The target was a CdiI immunity protein domain-containing protein from Burkholderia.

Target sequence: MDTKHVELDQFISIYFGQDFDLFGNTIPEIVADYVSSSTEAERKKLLFDIDEFISLHPTDMEDAFENQFGKWFGVDLWGHTAKSFLEEIKRLLP

Starting antibody Fv, numbered sequentially along each chain: VH: EVQLVESGGGLVQPGGSLRLSCAASGFTFSHSITHWVRQAPGKGLEWVGALGGSGRAKYNSNLKSRFTISRDTSKNTVYLQMNSLRAEDTAVYYCARSSYSGRALLLEYWGQGTLVTVSS VL: DIQMTQSPSSLSASVGDRVTITCRASESIANFLSWYQQKPGKAPKLLIYNADDLLSGVPSRFSGSGSGTDFTLTISSLQPEDFATYYCKQDFESPYTFGQGTKVEIK

The predicted pose of the binder on its target:
Amino acid sequence: MDTKHVELDQFISIYFGQDFDLFGNTIPEIVADYVSSSTEAERKKLLFDIDEFISLHPTDMEDAFENQFGKWFGVDLWGHTAKSFLEEIKRLLP
Amino acid sequence: EVQLVESGGGLVQPGGSLRLSCAASGFTFSHSITHWVRQAPGKGLEWVGALGGSGRAKYNSNLKSRFTISRDTSKNTVYLQMNSLRAEDTAVYYCARSSYSGRALLLEYWGQGTLVTVSS
Amino acid sequence: DIQMTQSPSSLSASVGDRVTITCRASESIANFLSWYQQKPGKAPKLLIYNADDLLSGVPSRFSGSGSGTDFTLTISSLQPEDFATYYCKQDFESPYTFGQGTKVEIK
Repeated sequence: MDTKHVELDQFISIYFGQDFDLFGNTIPEIVADYVSSSTEAERKKLLFDIDEFISLHPTDMEDAFENQFGKWFGVDLWGHTAKSFLEEIKRLLP
Repeated sequence: EVQLVESGGGLVQPGGSLRLSCAASGFTFSHSITHWVRQAPGKGLEWVGALGGSGRAKYNSNLKSRFTISRDTSKNTVYLQMNSLRAEDTAVYYCARSSYSGRALLLEYWGQGTLVTVSS
Repeated sequence: DIQMTQSPSSLSASVGDRVTITCRASESIANFLSWYQQKPGKAPKLLIYNADDLLSGVPSRFSGSGSGTDFTLTISSLQPEDFATYYCKQDFESPYTFGQGTKVEIK
């Protein structure tokens, strides 16, 4: 299946999936691991994907995020909304 | 071309130690979890443990006191250090890498395995 | 730890037969179940993930079904190259665990 936001989808699936604690126990730790093991091109693509997702969902972001990622990813269990989660990821990327 | 190659297997006495290596090449993804899976002769598959990107690892609870998974500084080679070896550790040891695609962590890429024999 | 129990342990079948292998988890694993094929002397090969998703390049005669605790691998028309041992694996939580395997032999 082709999905829009390929880097965002892979990022969430790997780093916030079933084995998230192989990368860290907090969002900053997990993002730091991603940064340490990613290329500049991958990080730029992730930022682009996040920005594009936000721009495509100005009034329905929470529902869209839940529809795309919520089957297995409980962003509320991390103490965030979809918006606050995506903004936190952006803040932590260099 | 994606390849995983295990090495370091051989004959070892009970109580001994052995370090297995898993060399990865040809991967276009910089992110993966490397797993070790073993198979005793004539038996099924047993997950040994996994190593993430920052050196964090998880282990089968029955093995974690004796086995350690680590990575070299180049990040191209993952190790399985086995200590206090017992006869029941005799097995072919495989390394495998999970796929970056999909929501489940898949063991899509496997090496051909390296045999460890623990015998006096 | 989540126990995975496969049934049957072995079976004999002829080319062209429909083969069904079951896998039961000791607690719900939703759809986080994968199926592997292993031939003697070879590493396992992934066939199916998320219970029913076929890996690219795997023949369409293989299919998976189930959710929760009960899962099935089906080979709709057994081929000579399908004689192997099949393993289920739960991908829900560590330690990840395999079923004990089902050996499919030629009759």

Every structure and effect on binding described here was computed, not measured.

## Trial 1: VH R103Q

The swap replaced VH Arg103 in CDR-H3, which rested against target Trp72. R103Q was predicted to make the binder bind better, and the variant became the baseline, the design used for further swaps. VH Gln103 kept that contact and added target Gln18, while VH Tyr100 gained a hydrogen bond to target Asp19. Fuller engagement of this target loop probably explained the gain.

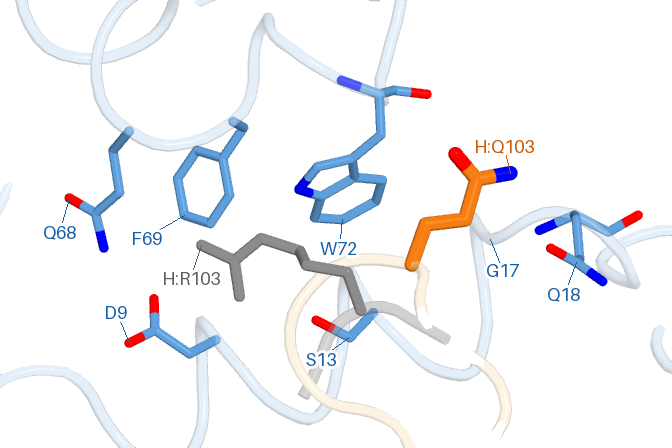
VH R103Q near target Gln18 and Trp72, with the old side chain gray, the new one orange and target residues blue. Dashes in these pictures mark polar contacts in a single prediction; some don't hold up in repeat predictions, and the text doesn't count them.

## Trial 2: VH F29L and S54T

VH Phe29 in CDR-H1 had no lasting target contact; VH Ser54 in CDR-H2 hydrogen-bonded to the backbone of target Leu22 and, through its own backbone, to Asp33. The pair was expected to leave binding about as it was, so the baseline stood. VH Leu29 remained uninvolved, and VH Thr54 traded the Leu22 bond for another to Asp33, plausibly an even exchange.

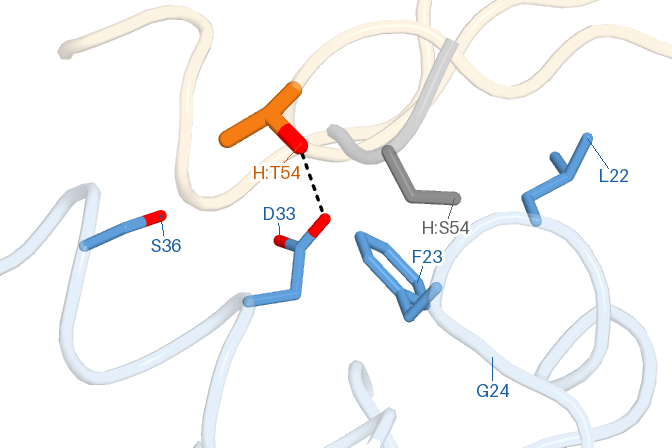
VH S54T near target Leu22, Phe23 and Asp33.

## Trial 3: VH G52D and VL Y96F

VH Gly52 grazed target Leu22 and Phe23, while VL Tyr96 in CDR-L3 hydrogen-bonded to target Gln18 and Asp19. This variant's predicted binding was far weaker than the baseline's. No reliable pose emerged to explain why. A carboxylate beside hydrophobic residues on an acidic target could have been costly, as could losing the tyrosine hydroxyl.

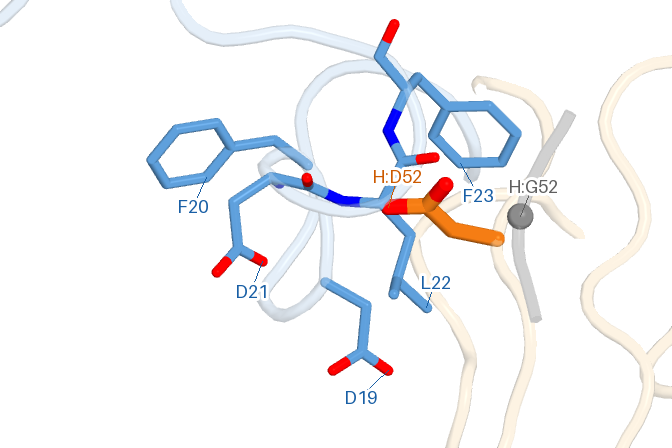
VH G52D laid onto the earlier pose, near target Asp19, Leu22 and Phe23.

## Trial 4: VH S54L and Q103H

VH Ser54 bonded to target Leu22 and Asp33, and VH Gln103 lay against target Gln18 and Trp72. For binding, the two swaps were computed to be detrimental. In a shifted pose, VH Leu54 met target Ala32, Asp33 and Ser36, but VH His103 found no stable partner, and VH Tyr100 lost target Ile14 and Asp19. The new helix contacts apparently could not offset a loosened CDR-H3.

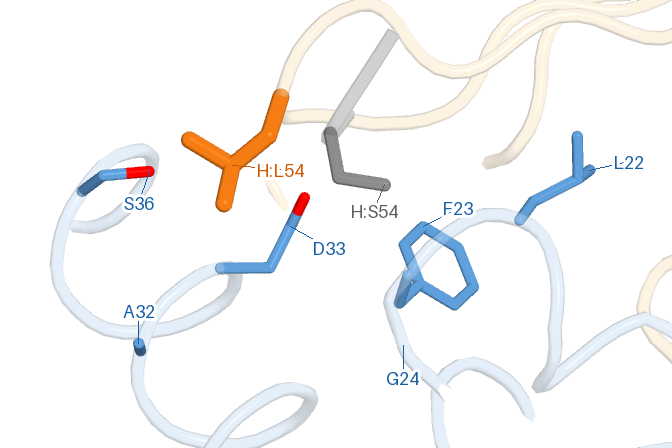
VH S54L near target Ala32, Asp33 and Ser36.

## Trial 5: VH H31K, S54L and Y100L

VH His31 touched target Tyr34, VH Ser54 bonded to Leu22 and Asp33, and VH Tyr100 covered target Ser13 and Ile14 while bonding to Asp19. If tested, this variant would be expected to come out behind the baseline. The binder moved: VH Leu54 met target Glu29, while VH Lys31 and Leu100 only brushed target Asp33 and Ser37, respectively. Losing the tyrosine's ring and hydroxyl may have mattered, though that swap was not isolated.

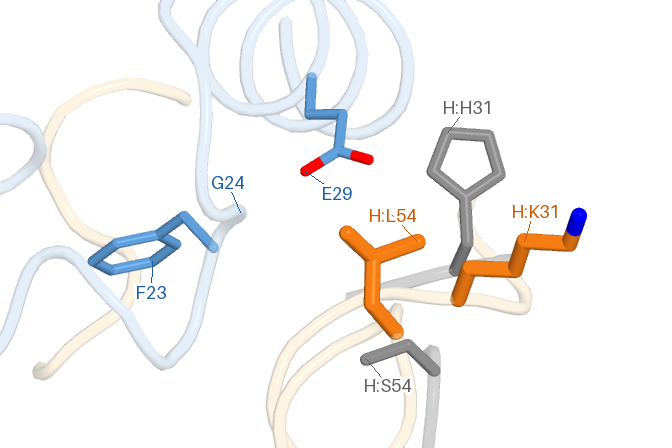
VH H31K and S54L with target Phe23, Gly24 and Glu29, the old binder laid onto the new pose.

## Trial 6: VH R56Y

VH Arg56 in CDR-H2 lay along target Leu22, Phe23 and Gly24 and formed a salt bridge with Glu29. As modelled, the R56Y variant probably bound worse. VH Tyr56 kept the packing but offered Glu29 only a hydrogen bond, and VH Ile33 and Tyr100 lost their contacts with target Asp19. In this setting, either those losses or the missing charge pair could have been responsible.

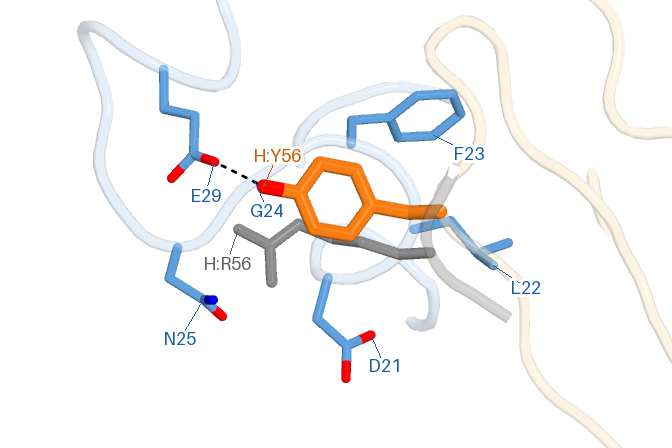
VH R56Y near target Leu22, Phe23, Gly24 and Glu29.

## Trial 7: VH T28H and L51Y, VL Y96H

VH Thr28 and Leu51 made glancing contact with target Glu42 and Leu22, respectively; VL Tyr96 bonded to Gln18 and Asp19. The swaps were predicted to make little difference to binding and were not kept. Neither new VH residue engaged the target, while VL His96 retained the Asp19 bond. Gains elsewhere, including a backbone bond between VH Gly53 and target Leu22, seemed to balance the losses.

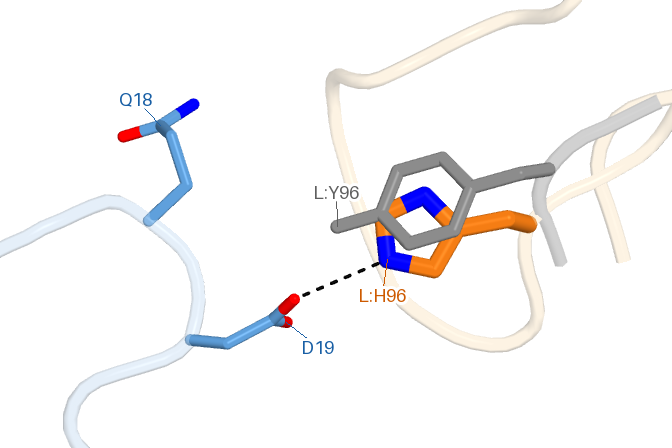
VL Y96H beside target Gln18 and Asp19.

## Trial 8: VH F29H, A50L and L105H

VH Phe29 had no regular partner, VH Ala50 skimmed target Leu22, and VH Leu105 skimmed Asp19. Together the swaps were expected to weaken binding. Each new residue found contacts: VH His29 with target Glu7 and Gln10, VH Leu50 with Leu22, and VH His105 with Gln18. However, the pose changed and VH Ile33 left target Asp19 and Leu22, suggesting that the additions displaced more useful packing.

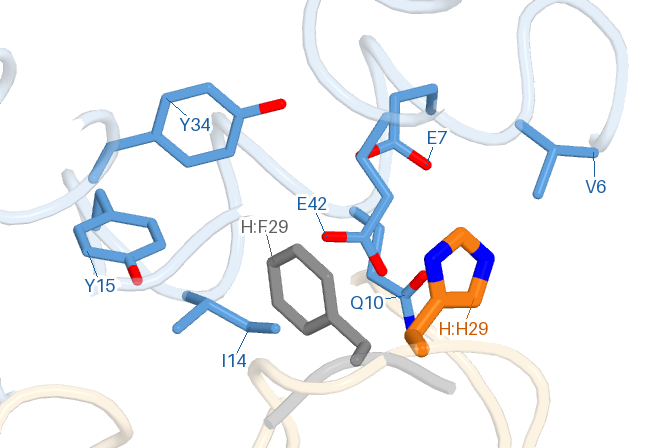
VH F29H near target Glu7 and Gln10.

## Trial 9: VH F29K

This swap put a charge at VH Phe29, which made no persistent target contact. The variant's computed binding was on par with that of the baseline, which stayed. VH Lys29 reached target Ser37 and Ser38, but VH Ser54 lost its Leu22 bond and VH Gln103 its Gln18 contact, perhaps cancelling any benefit.

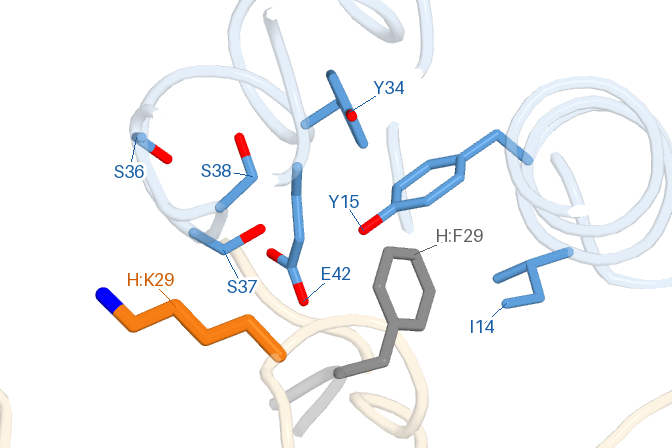
VH F29K near target Ser37 and Ser38.

## Trial 10: VH H31W, VL D91T and Y96R

VH His31 touched target Tyr34, the backbone of VL Asp91 bonded to Gln18, and VL Tyr96 bonded to Gln18 and Asp19. As far as predicted binding went, the combination was detrimental. VH Trp31 packed broadly, including against target Phe11, Ile14 and Tyr15; VL Thr91 bonded to Gln18, and VL Arg96 paired with Asp19. Yet the binder shifted, and the salt bridges from VH Arg56 to Glu29 and VH Lys58 to Asp19 broke, possibly outweighing these gains.

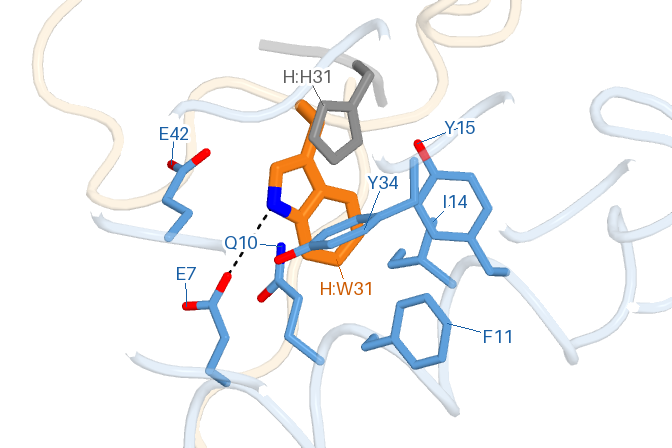
VH H31W near target Phe11, Ile14, Tyr15 and Tyr34.

## Trial 11: VH L51V and S54Q

VH Leu51 scarcely reached target Leu22, and VH Ser54 bonded to Leu22 and Asp33. In a test, this pair would be expected to finish ahead of the baseline, and both swaps were carried forward. VH Val51 stayed marginal, whereas VH Gln54 lay against target Asp33 and Ser36 and hydrogen-bonded to Ser37. VH Lys58 also gained packing with target Asp21. Glutamine's reach may have suited this polar helix surface, although the swaps were not separated.

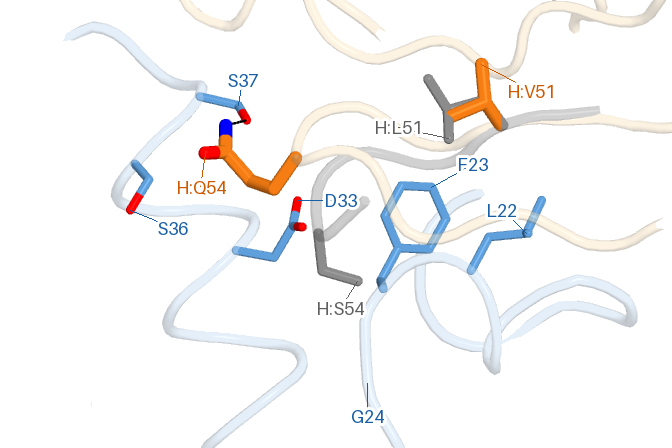
VH S54Q and L51V with target Leu22, Asp33, Ser36 and Ser37.

## Trial 12: VH S30T

VH Ser30 sat at the fringe of target Ser37 and Glu42. By prediction, the S30T variant bound about equally well, and it was not retained. VH Thr30 packed against Ser37 and bonded through its backbone to target Tyr15, but these peripheral contacts apparently added little.

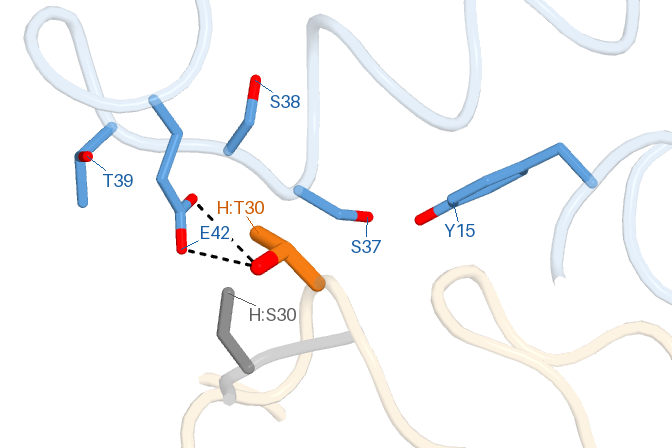
VH S30T near target Tyr15, Ser37 and Glu42.

## Trial 13: VH A50G, VL D91Q and Y96W

VH Ala50 brushed target Leu22, VL Asp91 made its backbone bond to Gln18, and VL Tyr96 both contacted and hydrogen-bonded to Asp19. These swaps were predicted to make the binder bind worse. All three new residues made only faint contact, and VH Tyr100 also lost its Asp19 bond. Thinner hydrogen bonding around that target loop was the likely cause.

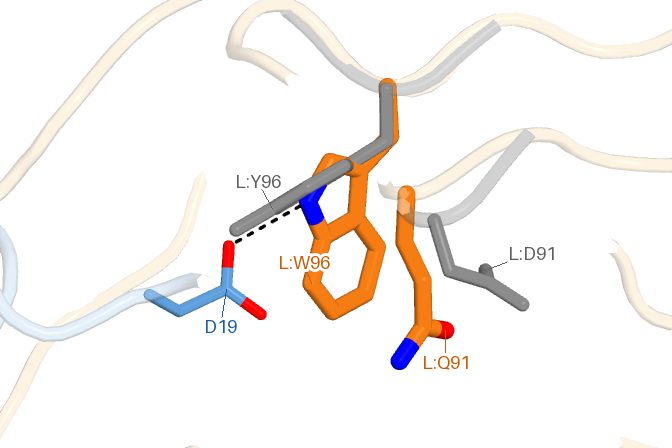
VL Y96W and D91Q with target Asp19, the old binder laid onto the new pose.

## Trial 14: VH G53R, R56Y and Q103R

VH Gly53 grazed target Phe23 and Ser37, VH Arg56 spanned Leu22 to Gly24 and paired with Glu29, and VH Gln103 touched Trp72. The set was expected to improve binding and became the baseline.

VH Arg53 made only light contact around target Asp33. VH Tyr56 extended its packing to target Asn25 and hydrogen-bonded to Glu29. VH Arg103 lay against Gln18 and Trp72, with a backbone bond to Gln18, and VH Lys58 gained a bond to that same residue. Tyrosine at VH 56 and arginine at VH 103 had each been the poorer option earlier, so context evidently mattered. Perhaps VH Arg53 replaced the positive charge removed from CDR-H2, but no variant isolated it.

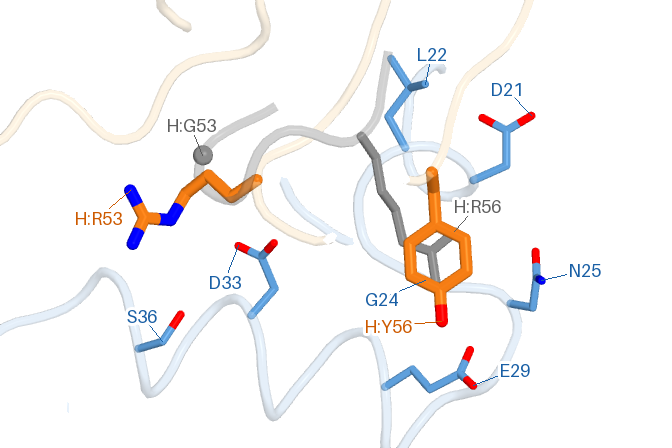
VH R56Y and G53R with target Leu22, Asn25, Glu29 and Asp33.

## Trial 15: VH Q54S, Y56N and R103H

VH Gln54 now only skimmed target Phe23 and Asp33, VH Tyr56 covered Leu22 to Asn25 and bonded to Glu29, and VH Arg103 held Gln18 and Trp72. Modelled binding for this variant was far weaker than the baseline's. The pose moved, VH Ser54 and Asn56 hardly reached the target, and VH His103 disengaged. Giving up two packing patches at once probably explained the size of the drop.

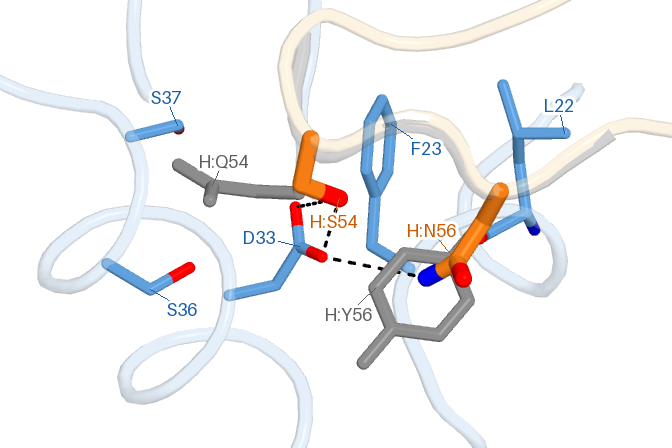
VH Y56N and Q54S with target Leu22, Phe23 and Asp33, the old binder laid onto the new pose.

## Trial 16: VH L105D

VH Leu105 in CDR-H3 lightly touched target Gln18 and Asp19. For binding, L105D was computed to be severely detrimental. VH Asp105 bonded to Gln18 but placed its negative charge close to Asp19, and VH Tyr100 lost target Ile14 and Asp19. Repulsion between the carboxylates likely disrupted the center of the interface.

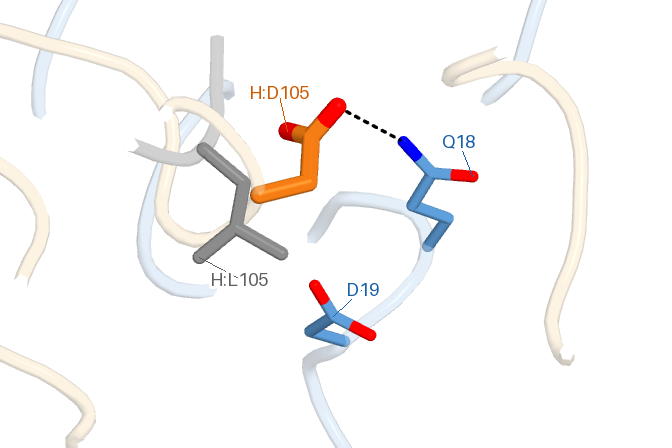
VH L105D beside target Gln18 and Asp19.

## Trial 17: VL Y96F

VL Tyr96 lay against target Gln18 and Asp19 and hydrogen-bonded to the latter. If tested, Y96F would be expected to fall behind the baseline. VL Phe96 still touched Asp19 but could not bond to it; the pose shifted, and VH Tyr100 lost its own Asp19 bond. Since only a hydroxyl was removed, that group probably helped hold the binder in register.

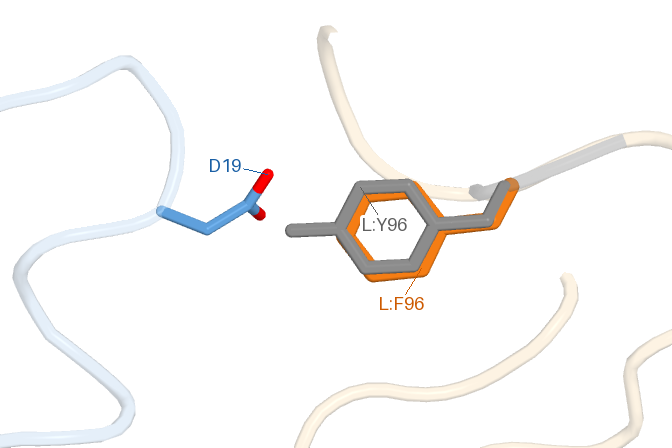
VL Y96F beside target Asp19, the old binder laid onto the new pose.

## Trial 18: VH G52L, R103K and L105R

VH Gly52 grazed target Leu22, VH Arg103 held Gln18 and Trp72, and VH Leu105 bordered Gln18 and Asp19. As predicted, this variant probably bound far worse. Its placement was too uncertain to assign contacts. Crowding at VH 52 was one possibility, since both variants that enlarged this glycine lacked a reliable pose, but both carried other swaps.

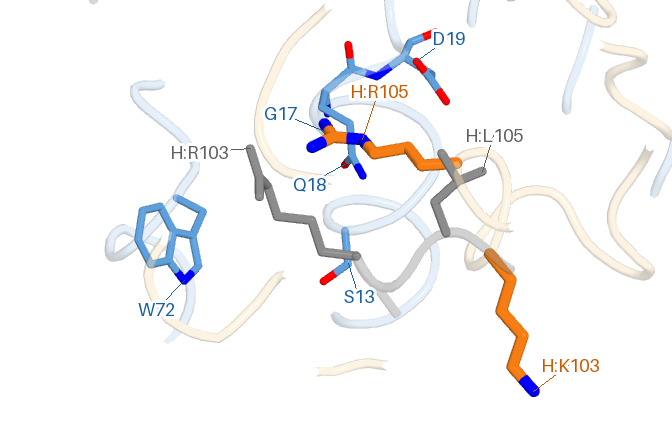
VH L105R and R103K laid onto the earlier pose, near target Gln18, Asp19 and Trp72.

## The final design and what the target favored

The best design came from trial 14 and was predicted to bind far better than the start, with a confidently modelled interface. It carried VH L51V, G53R, S54Q and R56Y, with the original VH Arg103 restored.

Final sequence: VH: EVQLVESGGGLVQPGGSLRLSCAASGFTFSHSITHWVRQAPGKGLEWVGAVGRQGYAKYNSNLKSRFTISRDTSKNTVYLQMNSLRAEDTAVYYCARSSYSGRALLLEYWGQGTLVTVSS VL: DIQMTQSPSSLSASVGDRVTITCRASESIANFLSWYQQKPGKAPKLLIYNADDLLSGVPSRFSGSGSGTDFTLTISSLQPEDFATYYCKQDFESPYTFGQGTKVEIK

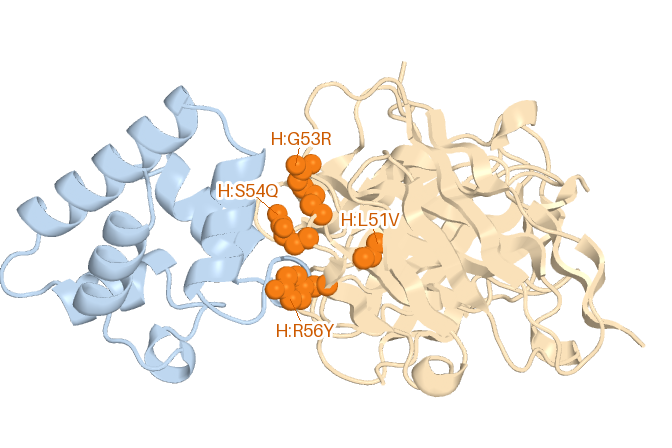
The final complex, with the target pale blue, the binder pale orange and side chains that differ from the start as orange spheres.

The predictions favored a binder that surrounded target Gln18 and Asp19 with hydrogen bonds and complementary charge. VH Tyr100 and VL Tyr96 bonded to Asp19, VH Lys58 formed salt bridges with target Asp19 and Asp21, and the backbones of VH Arg103 and VL Asp91 held Gln18. VL 96 appeared to need a ring able to hydrogen-bond to Asp19: tyrosine served, and histidine was tolerated in combination.

Two packing patches completed the interface. Target Leu22 and Phe23 took VH Ile33 and a large side chain at VH 56 that could also reach Glu29, arginine or tyrosine depending on context. Target Trp72 took VL Ala30, Phe32 and Phe92, plus a long polar side chain, arginine or glutamine, at VH 103.

The predictions disfavored an acid at VH 105 and loss of the VL Tyr96 hydroxyl. Less certainly, because the swaps came in groups, they disfavored enlarging VH Gly52, leucine at VH 54 or 100, and histidine at VH 103. Extra CDR-H1 contacts brought no predicted gain, and every variant that shifted the pose was predicted to bind worse.